A nanobody against an MmcQ-like protein

The target is an MmcQ-like protein from the Bacteroidota/Chlorobiota group.

Target sequence: MTLEDLRRFALSLPDTSEDMPFGPDILALRLHGKIFMLINLDVMPLRINLKCNPTRAVELRALYPQVTPGWHMNKKHWNSVTELELLPRGLVRSLICHSYNCVLSSLPMKERKSLYPVEESYTGGKSW

Starting nanobody: EVQLVESGGGLVQAGGSLRLSCVASGIDFLSYPMAWYRQPPGNERDWVATIMETKISYADSVKGRFTVSRDNAKNTLYLQMNSLEPEDTATYYCWDFEDDIWGQGTLVTVSS

A model of the two together, with the target as the first chain:
């Protein structure tokens, strides 16, 4: 996935926005003010940070060399993902959706409005 | 329950120095990125600097003059401002990435 592919997909999720709260080298994707994805623009290959359920985060890191503890982030709740071209596109999209859903579940009920979790399905999973 | 309180602002002459503090409560201070912003009178908030664990980034306008640091024992983020100019006059805010929480701000006025 390219930078533009990442941006378009993340912004296609309900009630999302983008800005640069860490200066010009990091793009943030937000759901109701809370960040669910960071994209490091100043490195090649791209590095993205995604929120993740802690148990699932450890499992992903064991399965994929491209998934590592969150770079300069809380390592329990955040993963870094690099070398996206070496990962199935379905997996990368499911990880973005999972991060979105993690943030959604952390919002106060008032701010959730009528939003529902987005589909996270990835069928190219580990047991095949 | 996350609270950020800035302090250390005041009136200072051009060329002077000032150290701002941001005391955080209710968060694991080491685990989350934070940033300094400033809002000049009548203008929008501008990014000043970011700290992400050990990575620190600065706006071009403050590079070489401002330094960010942390004191983990005091749960405090610092902004050391040297060689101050009248254009640095602003209300300075700290910002918490995880909770999207801002402090109340501390006013810095730099006179000629």
């Amino acid at each position: 996935m390219t930078l533009e592919d990442l941006r378009r997909f993340a912004l296609s999720l309900p009630d999302t926005s983008e800005d640069m709260p860490f200066g010009p080298d990091i793009l943030a994707l937000r759901l109701h003010g809370k960040i669910f994805m960071l994209i490091n623009l100043d490195v090649m290959p791209l590095r993205i940070n995604l929120k993740c359920n802690p148990t699932r985060a450890v499992e992903l890191r064991a399965l994929y060399p491209q998934v590592t503890p969150g770079w300069h982030m809380n390592k329990k709740h955040w993963n870094s993902v690099t070398e996206l071209e070496l990962l199935p596109r379905g997996l990368v999209r499911s990880l973005i959706c999972h991060s979105y859903n993690c943030v959604l579940s952390s919002l106060p009920m008032k701010e959730r409005k009528s939003l529902y979790p987005v589909e996270e399905s990835y069928t190219g999973g580990k047991s095949w | 329950e996350v609270q950020l309180v800035e302090s250390g602002g005041g009136l200072v002459q051009a060329g002077g120095s000032l150290r701002l503090s941001c005391v955080a409560s209710g968060i694991d201070f080491l685990s989350y990125p934070m940033a300094w912003y400033r809002q000049p009178p009548g203008n929008e908030r501008d990014w000043v600097a970011t700290i992400m664990e050990t990575k620190i980034s600065y706006a071009d306008s403050v590079k070489g003059r401002f330094t960010v640091s942390r004191d983990n024992a005091k749960n405090t983020l610092y902004l050391q401002m040297n060689s101050l100019e009248p254009e640095d006059t602003a209300t300075y805010y700290c910002w918490d990435f995880e909770d999207d929480i801002w402090g109340q701000g501390t006013l810095v006025t730099v006179s000629s």

Both chains are numbered sequentially, without antibody numbering. The target's site combines nonpolar side chains (Phe22, Ile35, Leu38, Met73, Trp78), a loop from Trp71 to Lys75, and the basic Arg30, Lys34 and Lys51. The binder meets the loop with CDR1 and CDR2, and the basic residues with CDR3.

All structures and binding effects here come from computation, not measurement. Each round makes its swaps on the template, the best binder so far.

Round 1. With p.Phe97Met and p.Asp99Glu in CDR3, the binder is predicted to bind more readily. Met97 keeps phenylalanine's contacts with target Phe22, Ile35, Met73 and Trp78, giving up Leu38, while Glu99 preserves the salt bridge to target Lys34. A flexible chain may fit this nonpolar patch better, though this round cannot separate the swaps. Both enter the template.

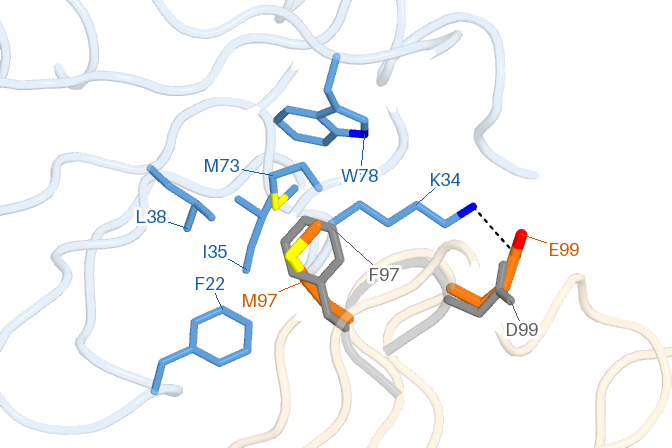
Swaps p.Phe97Met and p.Asp99Glu near target Phe22, Lys34 and Trp78, with old side chains gray, new ones orange and target residues blue. The close-ups each come from a single predicted structure, whose polar contacts are dashed; only those that persist from model to model count as bonds in the text.

Round 2. On this prediction, p.Thr50Arg with p.Glu53Asp in CDR2 would make binding much weaker. No reliable placement emerges. Thr50 lies against target Phe22, where a long cation may fit poorly, but shortening the acid that pairs with target Lys75 could also contribute.

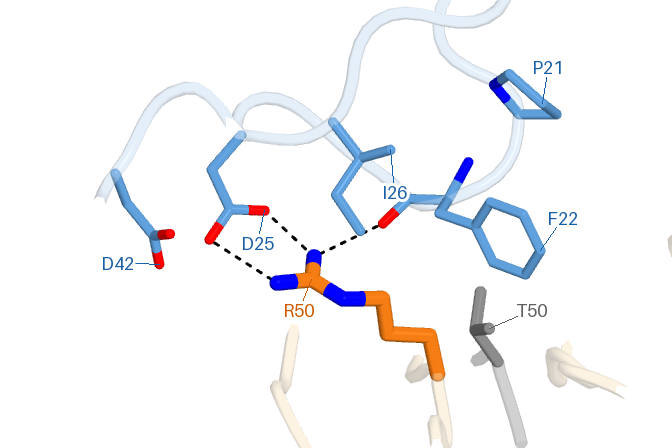
Swap p.Thr50Arg beside target Pro21, Phe22 and Asp25.

Round 3. Predicted affinity for p.Asp100Asn in CDR3 is severely compromised. The binding geometry becomes uncertain. Asp100 forms a salt bridge with target Arg30 and rests against Gly33; since asparagine is nearly the same shape, the missing charge is the likely cause.

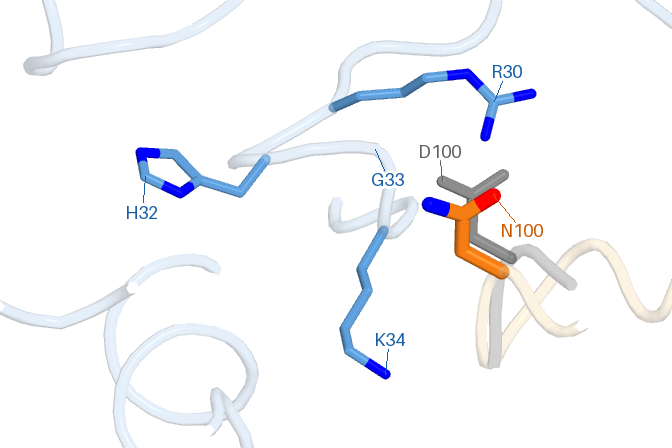
Swap p.Asp100Asn beside target Arg30 and Gly33.

Round 4. Carrying p.Glu53Gly, the binder is expected to bind about as before. Glycine only grazes target His72, abandoning the glutamate's packing there and its salt bridge to Lys75. That ion pair apparently adds little, perhaps because water competes for both charges. The template keeps Glu53.

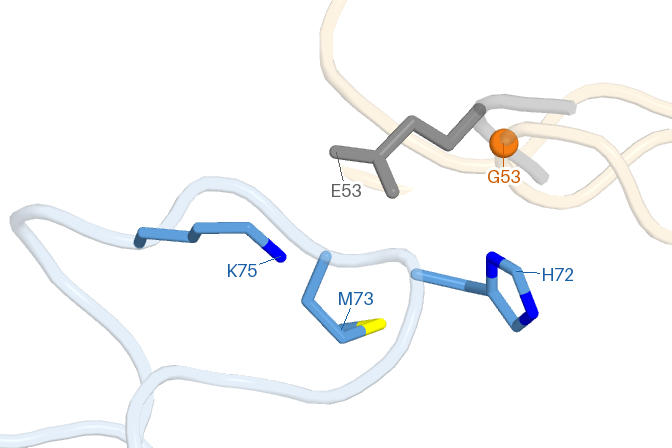
Swap p.Glu53Gly near target His72 and Lys75.

Round 5. In the model, p.Ser31Gly in CDR1 with p.Thr50His would make binding far weaker. The complex has no dependable arrangement. In the template, Ser31 hydrogen-bonds to target Asn74 and Thr50 meets Phe22. Crowding at position 50 would explain both this and round 2, but neither isolates it.

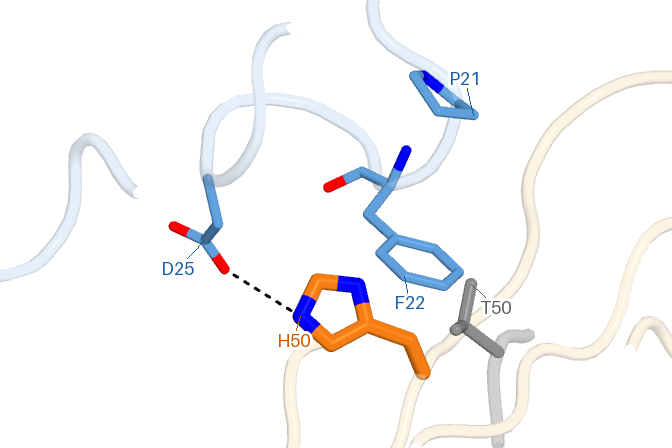
Swap p.Thr50His near target Pro21, Phe22 and Asp25.

Round 6. Computed affinity for p.Thr54Asn in CDR2 with p.Asp100Asn is reduced. Asn54 gains a backbone hydrogen bond to target His72, which Thr54 hardly reaches, but binder Met52 loses its own, and Ser31 and Lys55 also shed contacts. Asn100 hydrogen-bonds to target Arg30 and the Gly33 backbone, apparently a poor substitute for the salt bridge.

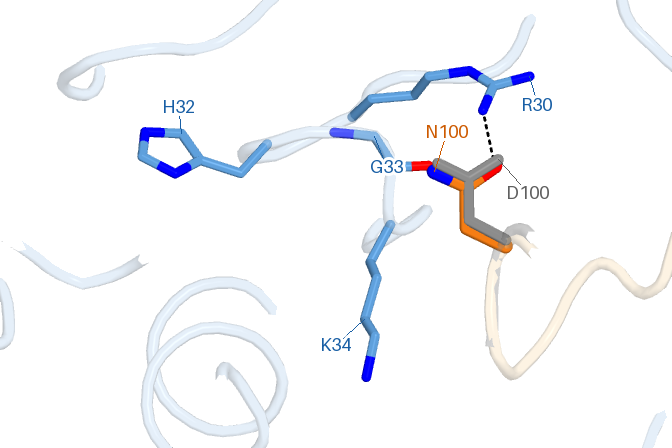
Swap p.Asp100Asn with target Arg30, Gly33 and Lys34.

Round 7. With p.Asp100Gln, the binder is predicted to bind less readily. Glutamine leaves target Arg30 to pack and hydrogen-bond at Lys34 and Ile35. Binder Glu98 picks up target Asn74, while Ser31 loses its hydrogen bonds there and Trp47 leaves target Pro24. Again, neutral contacts seem unable to replace the charge.

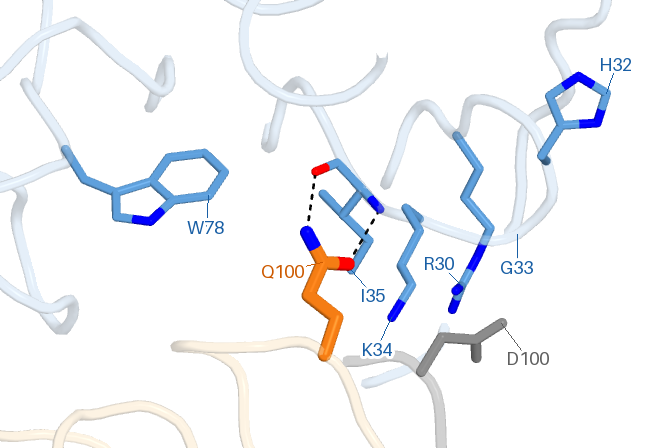
Swap p.Asp100Gln near target Arg30, Lys34 and Ile35.

Round 8. On this prediction, the reversion p.Met97Phe would make binding much weaker. No convincing complex forms in the model. Only position 97 changes, so methionine's fit among target Phe22, Ile35, Met73 and Trp78 appears important, at least alongside Glu99. The contacts do not explain why the starting binder accommodates phenylalanine.

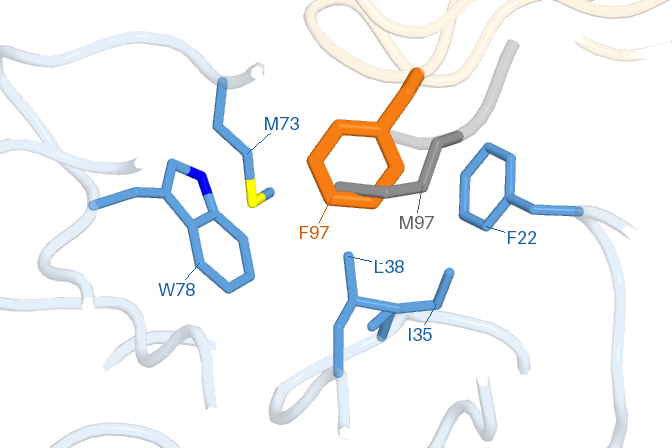
Swap p.Met97Phe among target Phe22, Ile35, Met73 and Trp78.

Round 9. Expected affinity for p.Trp95Tyr in CDR3 falls sharply. The binder's position is left in doubt. Trp95 covers target Pro21, Phe22 and Ile35, and a smaller, more polar ring probably cannot span that surface.

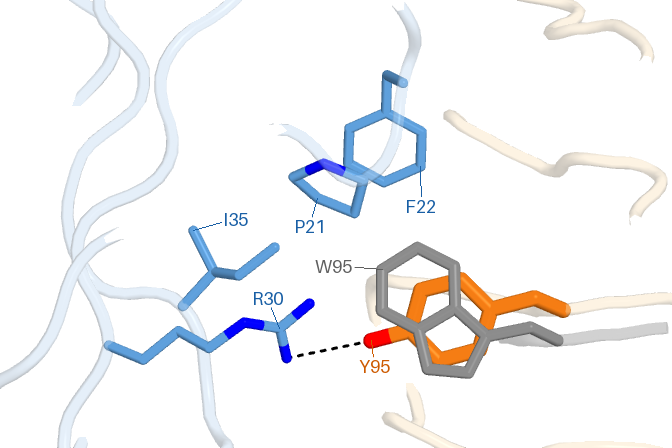
Swap p.Trp95Tyr beside target Pro21, Phe22 and Ile35.

Round 10. Given p.Asp100Phe, the binder is predicted to bind far less readily. It finds no trustworthy orientation. Phenylalanine brings bulk beside target Gly33 and no charge for Arg30, the latter a deficit shared by every replacement tried here.

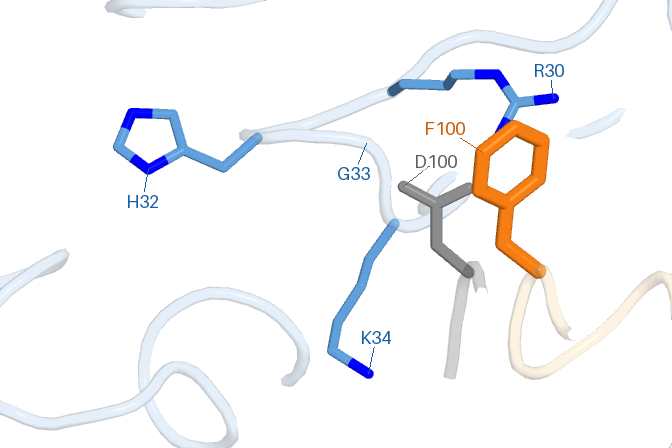
Swap p.Asp100Phe beside target Arg30 and Gly33.

Round 11. By this calculation, p.Thr54Pro would make binding weaker. Proline packs against target His72 more than threonine does, and binder Met52 reaches target Phe22. However, Glu53 loses its His72 packing and Lys75 salt bridge, and Lys55 leaves target Trp71. Proline's constrained backbone may distort CDR2.

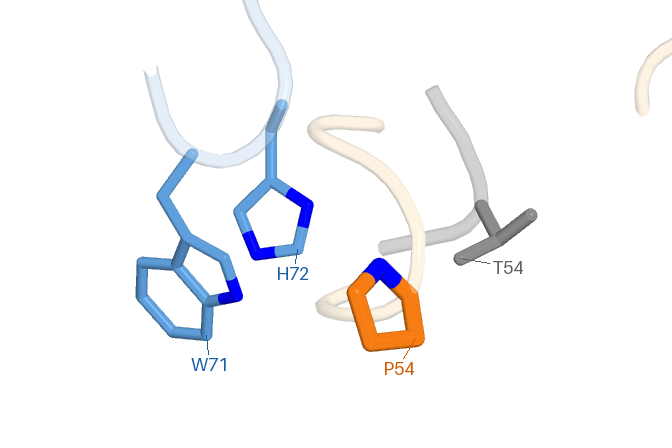
Swap p.Thr54Pro near target Trp71 and His72.

Round 12. Predicted affinity for p.Lys55Tyr in CDR2 is greatly improved. Tyrosine touches the same target residues as lysine, Trp71 and His72, but a broad ring plausibly suits these aromatic partners better. Binder Met52 gains packing against target Phe22 and Thr54 a backbone hydrogen bond to His72, while Ser31 loses some contact with Asn74. Tyr55 joins the template.

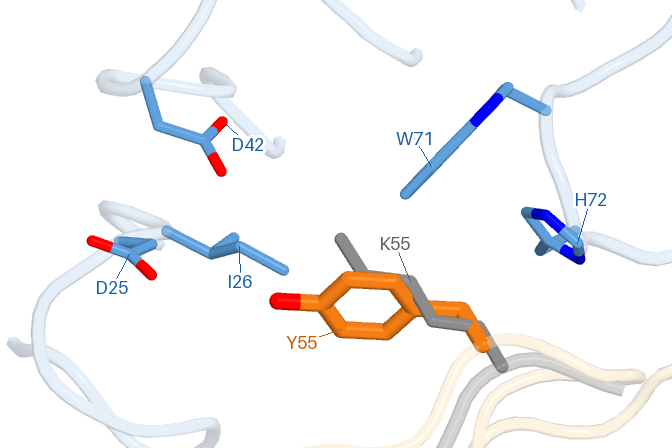
Swap p.Lys55Tyr beside target Trp71 and His72.

Round 13. With p.Thr54Pro on this new template, the binder is expected to bind much less readily. Proline contacts target Trp71 and His72 but, lacking an amide hydrogen, cannot donate a backbone hydrogen bond. The bonds to His72 from position 54, Met52 and the Glu53 side chain disappear, as does the Lys75 salt bridge, though Glu53's backbone gains a bond to His72. Loop distortion again seems likely.

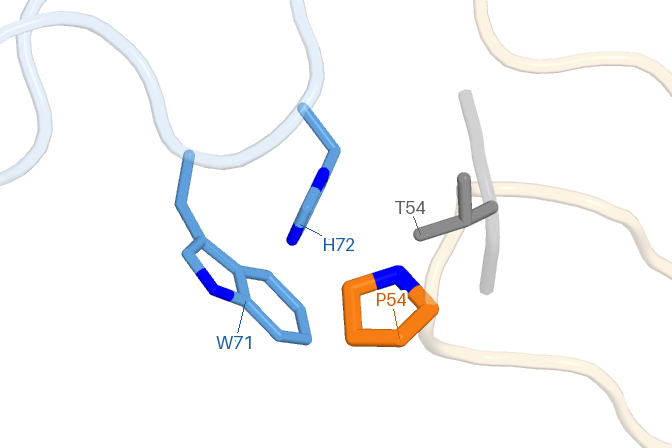
Swap p.Thr54Pro with target Trp71 and His72.

Round 14. On this prediction, p.Tyr32Thr in CDR1 would make binding little different. Threonine gives up the tyrosine's packing against target Asn74, but neighboring Ser31 regains contacts there, perhaps compensating. Binder Thr54 loses its bond to target His72, so that bond alone seems inessential. The template retains Tyr32.

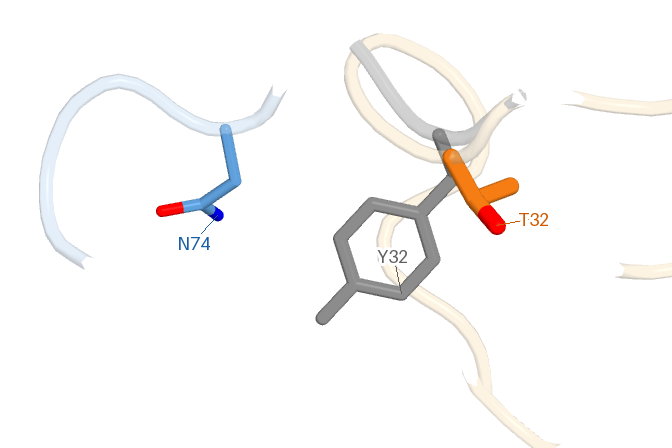
Swap p.Tyr32Thr near target Asn74.

Round 15. Computed affinity for p.Met52Thr in CDR2 is badly compromised. The model cannot place the binder with confidence. Met52 reaches target Phe22 while its backbone bonds to His72; a short, branched side chain may fail to support that arrangement.

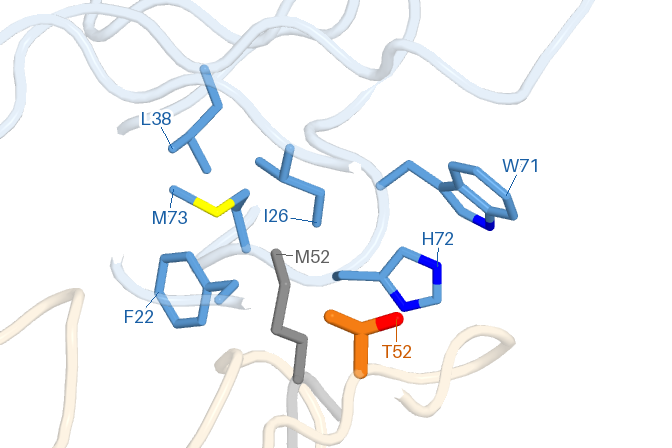
Swap p.Met52Thr near target Phe22 and His72.

Round 16. Bearing p.Met97Trp, the binder is predicted to bind far less readily. Tryptophan touches the same target residues as methionine, but binder Trp95 loses target Ile35, Glu98 loses its hydrogen bond to Trp78, and Met52 trades its His72 bond for packing. Together with round 8, this suggests that rigid rings here displace their neighbors.

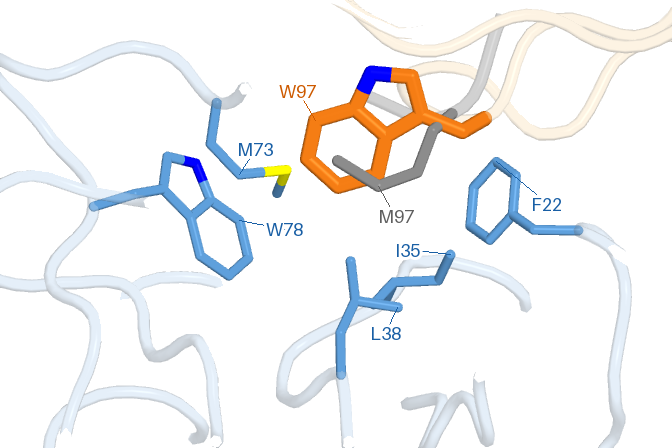
Swap p.Met97Trp among target Phe22, Ile35, Met73 and Trp78.

Round 17. In the model, p.Pro33Ala in CDR1 with p.Met52Phe would make binding much weaker. Ala33 keeps target Phe22 but loses Met73. Phe52 exchanges Phe22 and the His72 hydrogen bond for target Ile26, Leu38 and Trp71. Binder Thr54's bond to His72 and the salt bridges to target Lys75 and Lys34 also go. The interface seems to shift, and either swap could be responsible.

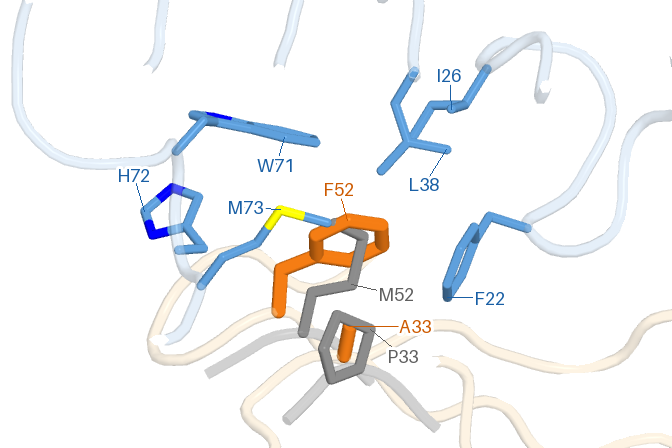
Swaps p.Met52Phe and p.Pro33Ala near target Phe22, Trp71 and Met73.

The best design is the template from round 12, carrying p.Lys55Tyr, p.Phe97Met and p.Asp99Glu. It is predicted to bind far better than the starting nanobody, with a confidently modelled interface.

Final sequence: EVQLVESGGGLVQAGGSLRLSCVASGIDFLSYPMAWYRQPPGNERDWVATIMETYISYADSVKGRFTVSRDNAKNTLYLQMNSLEPEDTATYYCWDMEEDIWGQGTLVTVSS

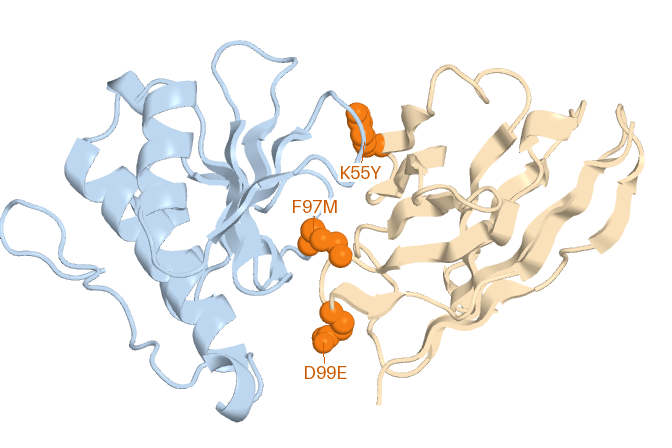
The final complex, with the target pale blue, the binder pale orange and side chains that differ from the start as orange spheres.

The predictions favor a binder that surrounds target Phe22 with well-fitted side chains: tryptophan at 95 and flexible methionines at 52 and 97, supported by Pro33, Trp47 and a compact Thr50. They favor tyrosine at 55 against target Trp71 and His72, and an acid at 100 for Arg30. Glu98 and Glu99 pair with target Lys51 and Lys34, though their individual worth is untested, while binder positions 32 and 53 tolerate smaller residues. The changes to avoid are a neutral residue at 100, proline at 54, aromatic rings at 97, and smaller side chains at 52 or 95; bulk at 50 is also suspect, though seen only in paired swaps.